# Minibinder variants against a Niallia DNA-binding protein

The target is a DNA-binding protein from Niallia, possibly a single domain of it.

Target sequence: MISISNEKELRSYIQDQLLFTSEAAELLECSRQAISLAVKNGTLEPVKDTGKERLFLRSDINAYKERRSRK

Starting minibinder: SKKERIVNSIAALFLAAVLAVAERNGITEFDIFIPAKDLEEFADKITKALKKGDTKALIKIIRKFMEKHVKGFSEKEKNEVIEELIKSLKSQ

Predicted starting complex, target first:
């Protein structure tokens, strides 16, 4: 269920759900180049990719981080 | 699941389109209320229309969804959201 009543709430919701490549790199503690390789290899899939910018679901980045951390 | 990811991706693109239009037009107050079932149905319809390359269907699906779940946007602003979302969906 989604319930949003103004621009500030919408912006906060989006910032909580979507990460740019630099933010994803920060969360994963890796380089932007490592993220580009993961996208090329199919291990990460951006929700939007225009060539100049990539957007990722925070849930996808968290799942990737969990997979990487497992032993 | 793959279904959950598709639903979440379409929801994110839709809300990003709404935000882009709101910022562009100075709209600071509006109402978005989307039950989980309606979001799943929306995502299914969008996915099917994309597979067929049916842009006319995409426009109708998004317009109907906007009319039901988004208040505070004019018809012109709703059309702008439709254009933004279709552009984003096709850039995949």
């Amino acid at each position: 269920m989604i319930s949003i009543s103004n621009e500030k709430e919408l912006r906060s919701y989006i910032q909580d759900q979507l990460l740019f490549t630099s933010e994803a790199a920060e969360l994963l503690e890796c380089s932007r180049q490592a993220i580009s390789l993961a996208v090329k290899n199919g291990t990460l899939e951006p929700v939007k990719d225009t060539g100049k910018e990539r957007l990722f679901l925070r849930s996808d980045i968290n799942a990737y981080k969990e997979r990487r951390s497992r032993k | 699941s793959k279904k959950e990811r598709i639903v979440n991706s379409i929801a994110a693109l839709f809300l990003a389109a709404v935000l882009a239009v709101a910022e562009r037009n100075g709209i600071t107050e509006f109402d978005i209320f989307i039950p989980a079932k309606d979001l799943e149905e929306f995502a299914d319809k969008i996915t099917k229309a994309l597979k067929k390359g049916d842009t006319k269907a995409l426009i109708k699906i998004i317009r109907k969804f906007m009319e039901k779940h988004v208040k505070g946007f004019s018809e012109k602003e709703k059309n702008e959201v439709i254009e933004e979302l279709i552009k984003s969906l096709k850039s995949q």

All structures and binding outcomes here are computed predictions, with no experiment behind them.

## The binder's loop, strand and first helix

The first replacement is phenylalanine 30 to methionine, at a binder loop position that rests against target Asn6, Glu7 and Leu10. All told, the variant is predicted to bind about as well as the starting design, which remains the incumbent. Met30 keeps those contacts and adds a backbone hydrogen bond with target Ser5, suggesting that a flexible hydrophobic chain can stand in for the ring.

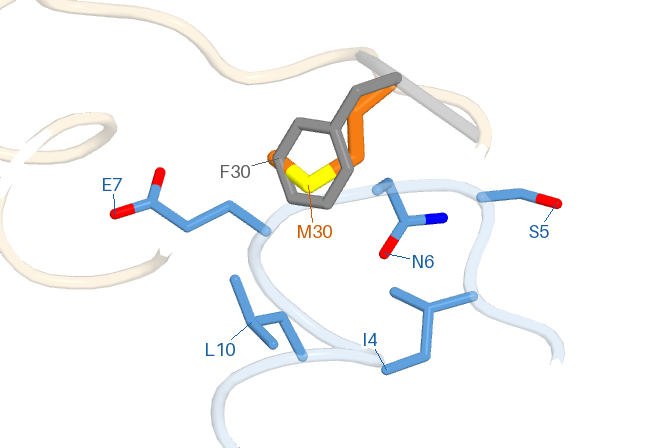
Phenylalanine 30 to methionine beside target Asn6, Glu7 and Leu10, with the old side chain gray, the new one orange and target residues blue. Here and below, any dashes link polar atoms that lie close in one sampled model; the text follows the consensus of the predictions, so the two can differ.

Isoleucine 32 to alanine is paired with glutamine 92 to alanine. In the binder's strand, Ile32 bonds backbone to backbone with target Ile4, while the terminal Gln92 hydrogen-bonds to the backbone of target Val47. Against the incumbent, the pair likely loses on binding. Ala32 preserves the strand pairing, but Ala92 only grazes Val47. The missing hydrogen bond or the reduced hydrophobic bulk could be responsible.

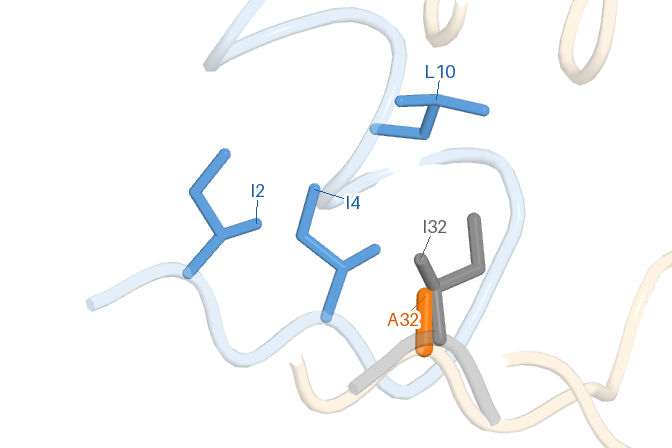
Isoleucine 32 to alanine near target Ile2, Ile4 and Leu10.

One variant combines arginine 5 to histidine, serine 9 to alanine, leucine 15 to phenylalanine and glutamate 29 to aspartate. Binder Arg5 forms salt bridges with target Glu45 and Asp60, and Leu15 nestles among target Ile2, Ile4, Leu10, Tyr13 and Ile14. Ser9 and Glu29 make only glancing contact. Predicted affinity decreases relative to the incumbent. His5 hydrogen-bonds to Asp60 without either salt bridge, Phe15 keeps leucine's neighbours, and binder Ile34 stops packing against target Ile2. The lost charge pairing is a plausible cause, though untested alone.

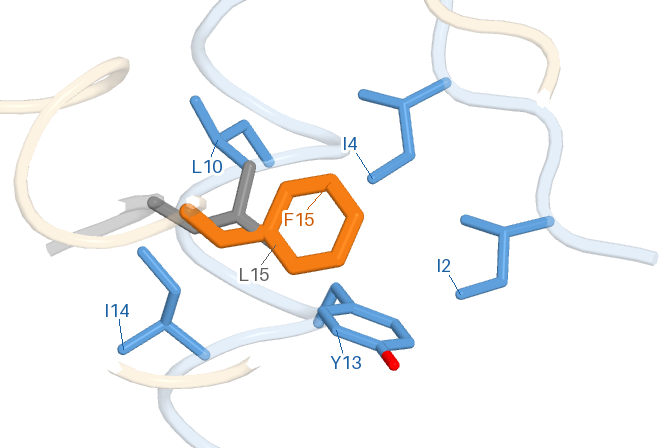
Leucine 15 to phenylalanine among target Ile2, Ile4, Leu10, Tyr13 and Ile14.

Aspartate 31 to glutamate lengthens a binder loop residue that brushes target Ile4 and Ser5. The computed result for binding is parity with the incumbent. Glu31 stays peripheral, which probably explains the tie, although binder Ile32 picks up contact with target Leu10.

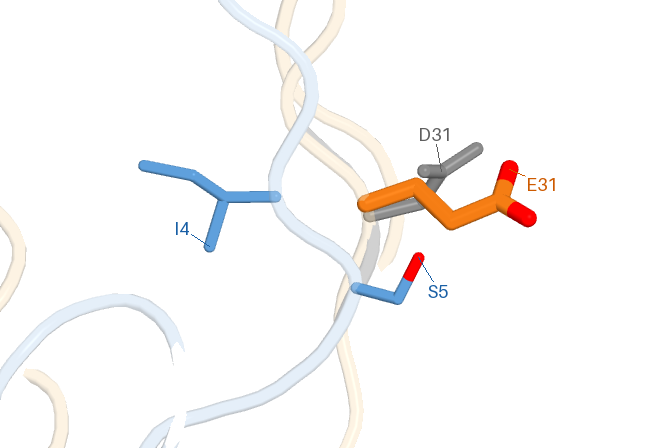
Aspartate 31 to glutamate beside target Ile4 and Ser5.

## The helical face and its surroundings

Alanine 16 to arginine alters a site in the binder's first helix that scarcely reaches target Ile14. In a word, predicted binding is better, and this variant becomes the incumbent. Arg16 forms a salt bridge with target Glu53 and lies against Leu55. That reach apparently outweighs the nearby positive charge of target Lys48 and some lost contacts, including binder Ser88's hydrogen bond to that lysine.

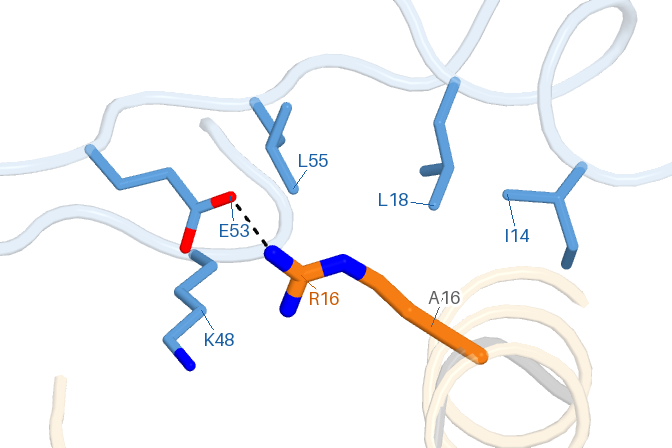
Alanine 16 to arginine with target Ile14, Leu18, Lys48, Glu53 and Leu55.

Serine 9 to aspartate comes with phenylalanine 30 to tyrosine. In the incumbent, Ser9 sits against target Val47, and Phe30 covers target Ser5, Asn6, Glu7 and Leu10. All told, the variant is predicted to bind far more weakly. No reliable bound arrangement emerges. A charge beside valine or a hydroxyl near leucine could be costly, but their effects cannot be separated.

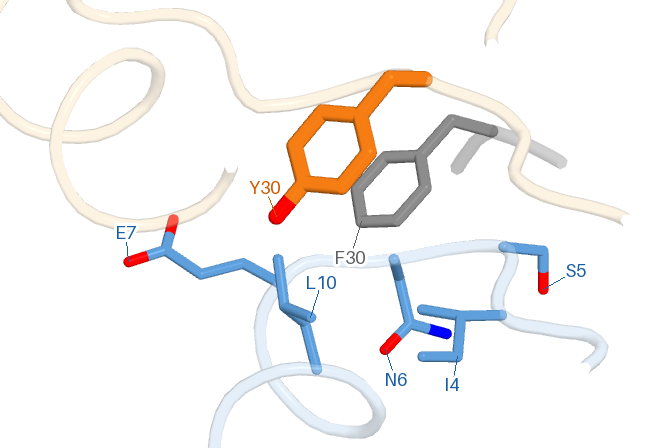
Phenylalanine 30 to tyrosine near target Ser5, Asn6, Glu7 and Leu10.

Leucine 39 to lysine changes a residue in the binder's second helix that skims target Ile2. Against the incumbent, it likely ties on binding. Lys39 is just as marginal and can presumably keep its charge in solvent.

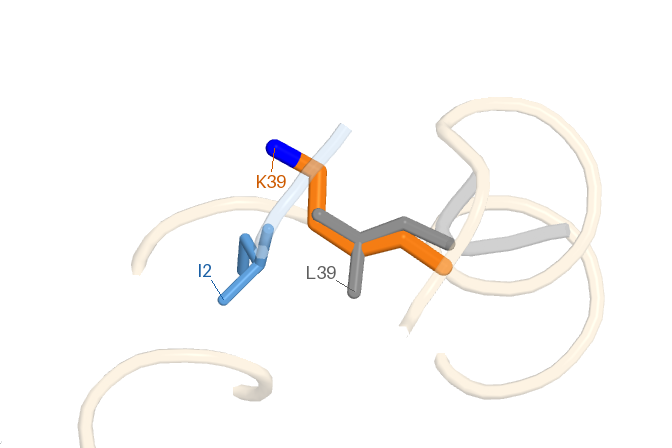
Leucine 39 to lysine near target Ile2.

Asparagine 8 to arginine is combined with serine 88 to aspartate. Asn8 leans on target Leu57, while Ser88, in the binder's fourth helix, now hardly meets target Lys48. Predicted affinity increases, and both replacements enter the incumbent. Asp88 forms a salt bridge with Lys48, whereas Arg8 only brushes target Leu57 and Ser59. Binder Arg16 and Leu19 also settle against target Leu18 and Ile14, respectively. The new charge pair is an attractive explanation, though neither replacement is tested alone.

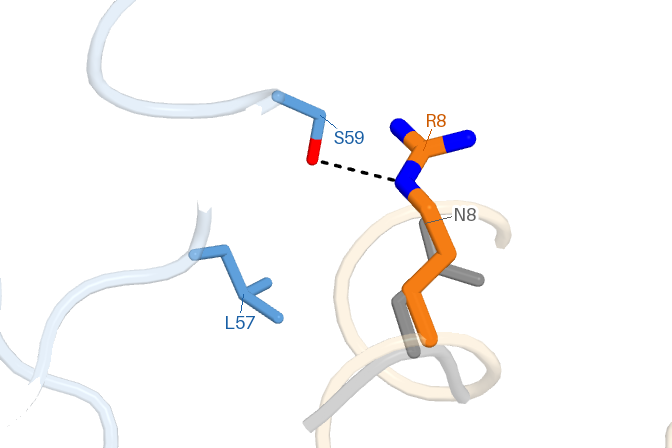
Asparagine 8 to arginine beside target Leu57 and Ser59.

Serine 9 to phenylalanine puts a large ring where the binder meets target Val47. The computed result for binding is a large loss relative to the incumbent. Phe9 still contacts Val47, but binder Arg16 loses its salt bridge with target Glu53 and its packing on Leu18. The ring may be too bulky for the helix to sit as before.

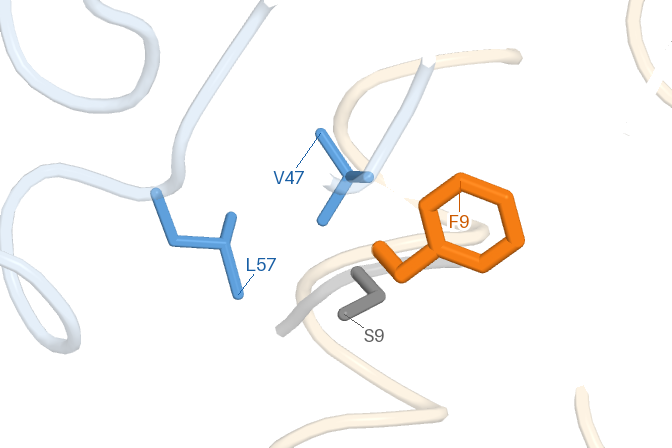
Serine 9 to phenylalanine beside target Val47 and Leu57.

## The loop beside the target's first helix

Phenylalanine 30 to methionine returns in the current background, where Phe30 contacts target Asn6, Glu7 and Leu10 and bonds through its backbone to Ser5. In a word, the predicted effect is neutral, so phenylalanine stays. Met30 gives up only the Leu10 contact, which seems dispensable for this residue.

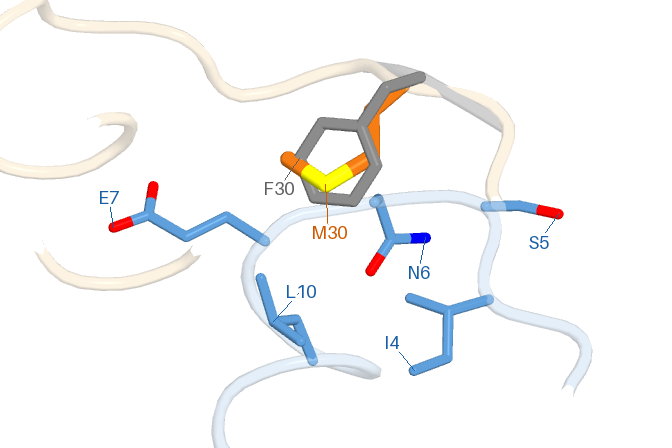
Phenylalanine 30 to methionine with target Ser5, Asn6, Glu7 and Leu10.

Threonine 28 to histidine changes a binder loop residue whose backbone bonds to that of target Glu7. All told, the variant is expected to bind no differently from the incumbent. His28 keeps that bond and adds another to Glu7, perhaps worth little because water competes for exposed polar groups.

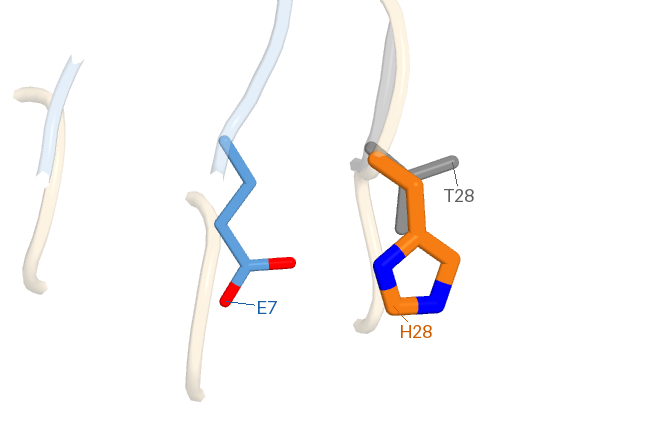
Threonine 28 to histidine beside target Glu7.

## The first helix and its neighbours

Alanine 12 to tryptophan enlarges a binder residue lying against target Leu18. Against the incumbent, it likely loses on binding by a wide margin. Trp12 spreads across target Tyr13, Ile14, Gln17, Leu18 and Leu57, but binder Arg16 lifts off target Leu18 and Leu55, and binder Phe30 loses its backbone bond with target Ser5. The oversized ring probably makes its contacts at its neighbours' expense.

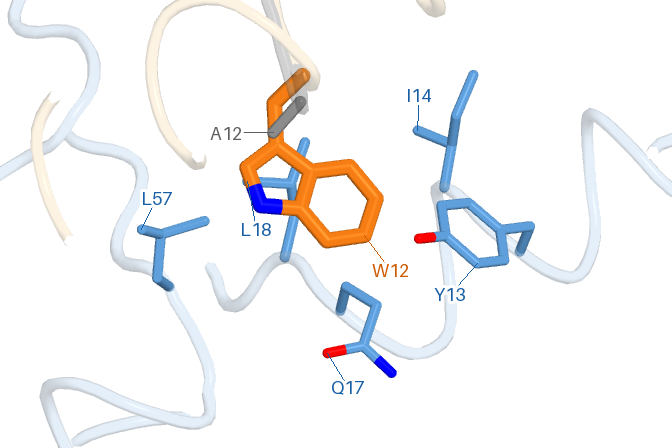
Alanine 12 to tryptophan among target Tyr13, Ile14, Gln17, Leu18 and Leu57.

Serine 9 to methionine joins threonine 28 to glycine, glutamate 29 to glutamine and phenylalanine 30 to glutamine. Binder Ser9 touches target Val47, while the loop residues run along target Ser5, Asn6, Glu7 and Leu10. Predicted affinity drops sharply from the incumbent's. The model finds no dependable placement for the binder. Crowding at position 9, a floppier loop and a polar residue at 30 are all possible causes.

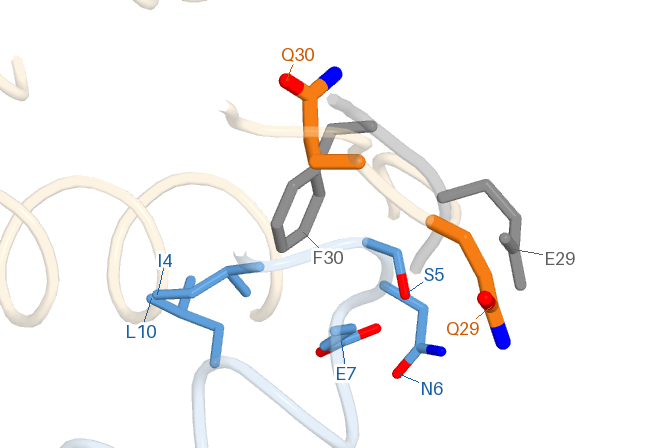
Phenylalanine 30 to glutamine and glutamate 29 to glutamine near target Ser5, Asn6, Glu7 and Leu10.

Arginine 5 to valine accompanies leucine 39 to glutamine. Binder Arg5 bridges target Glu45 and Asp60 and hydrogen-bonds to the Glu45 backbone, while Leu39 grazes target Ile2. The computed result for binding is a loss relative to the incumbent. Val5 merely touches Asp60, and Gln39 rests on Ile2. Since position 39 tolerated lysine, removing the arginine is the likelier cause.

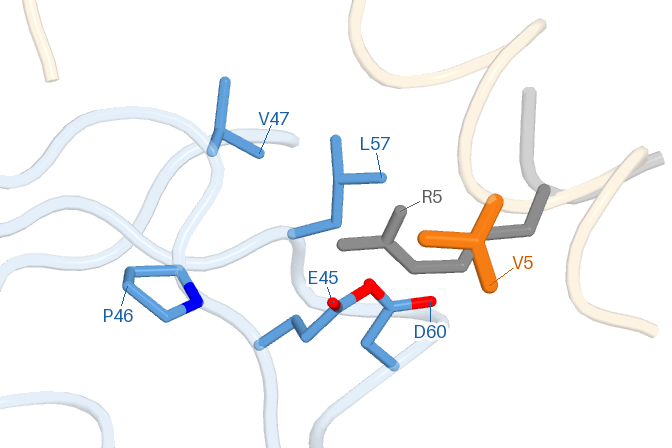
Arginine 5 to valine near target Glu45, Val47, Leu57 and Asp60.

Another variant carries alanine 12 to leucine, phenylalanine 33 to isoleucine, alanine 43 to serine and isoleucine 62 to threonine. Binder Ala12 meets target Leu18, Phe33 lies on target Met1 and Ser3, and the other two have no lasting target contact. In a word, predicted binding is better, and all four pass into the incumbent. Leu12 reaches target Tyr13, Gln17 and Leu18, although binder Arg16 leaves Leu18. Ile33 makes only light contact, and binder Pro35 now meets Met1. Leucine may fill space that tryptophan overfills, but its share of the gain is unknown.

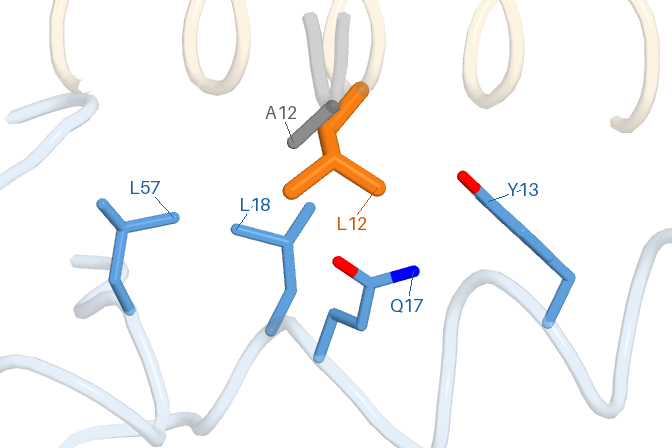
Alanine 12 to leucine among target Tyr13, Gln17, Leu18 and Leu57.

## The hydrophobic patch and flanking charges

Leucine 15 to lysine changes the binder residue surrounded by target Ile2, Leu10, Tyr13 and Ile14. All told, the variant is predicted to bind much more weakly than the incumbent. Lys15 has the same neighbours, so the cost probably comes from burying a charge with no acidic partner.

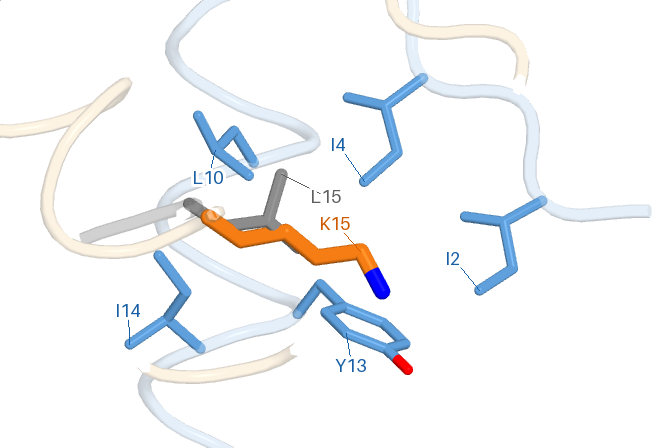
Leucine 15 to lysine among target Ile2, Leu10, Tyr13 and Ile14.

Leucine 15 to phenylalanine is combined with valine 18 to glutamate, isoleucine 27 to leucine and isoleucine 32 to valine. Binder Leu15, Val18 and Ile32 all pack against target Leu10, while Ile27 skims target Glu7. Against the incumbent, the set likely loses heavily on binding. No trustworthy complex is predicted. Glu18 is a suspect because it would bring charge into a hydrophobic cluster, though the other replacements may contribute.

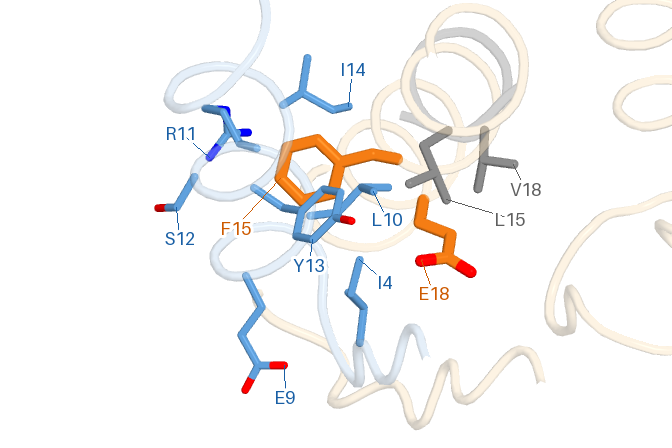
Leucine 15 to phenylalanine and valine 18 to glutamate, laid onto the incumbent's pose near target Leu10, Arg11, Tyr13 and Ile14.

Along the binder's first helix, arginine 5 to tyrosine, arginine 8 to tryptophan, serine 9 to valine and arginine 16 to leucine are made together. Arg5 pairs with target Glu45 and Asp60, and Arg16 with target Glu53. Arg8 and Ser9 touch target Leu57 and Val47, respectively. Predicted affinity decreases relative to the incumbent. Tyr5 hydrogen-bonds to Asp60, Trp8 makes little contact, Val9 stays on Val47, and Leu16 packs against target Ile14, Leu18 and Leu55. The added hydrophobic contact seems not to repay the lost salt bridges.

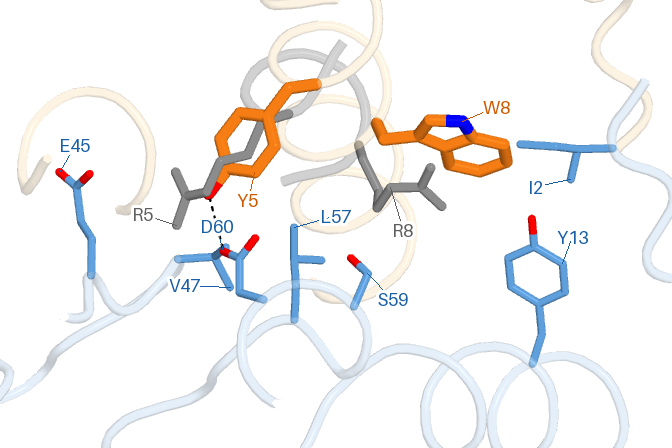
Arginine 5 to tyrosine and arginine 8 to tryptophan near target Tyr13, Glu45, Leu57 and Asp60.

Leucine 15 to phenylalanine is paired with glutamate 23 to leucine. Binder Leu15 occupies the hydrophobic patch, and Glu23 forms a salt bridge with target Arg11 despite lying close to the like-charged Glu7. The computed result for binding is a loss relative to the incumbent. Phe15 keeps the same neighbours, while Leu23 touches Glu7 and forfeits the salt bridge. Either that lost pairing or a poorer fit of the ring could be responsible.

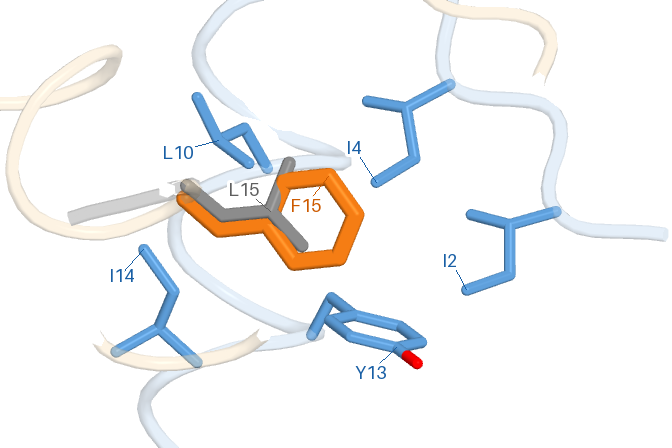
Leucine 15 to phenylalanine beside target Ile2, Leu10, Tyr13 and Ile14.

## What the target asks of a binder

The best design carries Arg8, Leu12, Arg16, Ile33, Ser43, Thr62 and Asp88. Its interface is modelled with confidence, and it is predicted to bind far better than the starting design.

Final sequence: SKKERIVRSIALLFLRAVLAVAERNGITEFDIIIPAKDLEEFSDKITKALKKGDTKALIKITRKFMEKHVKGFSEKEKNEVIEELIKDLKSQ

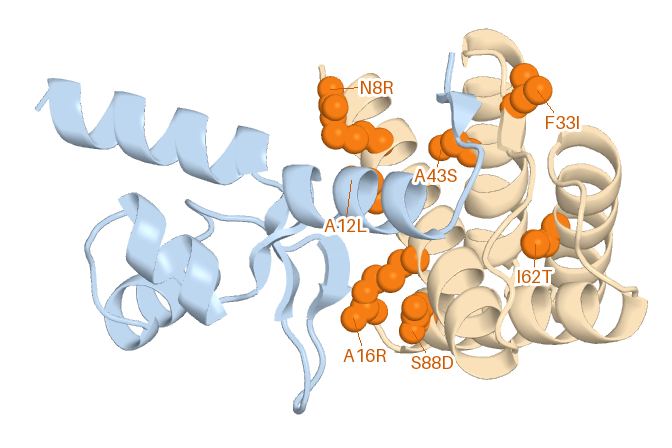
The final complex, with the target pale blue, the binder pale orange and side chains that differ from the start as orange spheres.

The predictions favor a hydrophobic centre bordered by matched charges. Binder Leu15, Val18 and Leu19 cover the patch around target Leu10, and Leu12 extends the packing toward target Tyr13 and Leu18. Binder Ile32 and Ile34 pair through their backbones with target Ile4 and Ile2, while position 30 accepts phenylalanine or methionine.

Around this centre, the favored designs set binder Arg5 against target Glu45 and Asp60, Arg16 against target Glu53, Glu23 against target Arg11, and Asp88 against target Lys48. Of these, only Arg16 is tested alone. Peripheral binder positions 28, 31 and 39 tolerate the single replacements tried, without predicted gain.

The predictions argue against charge in the hydrophobic patch, tryptophan at binder position 12, and trading salt bridges for extra packing. Binder position 9 appears best left as serine: phenylalanine alone is strongly disfavored, and every combination that changes it also fares worse.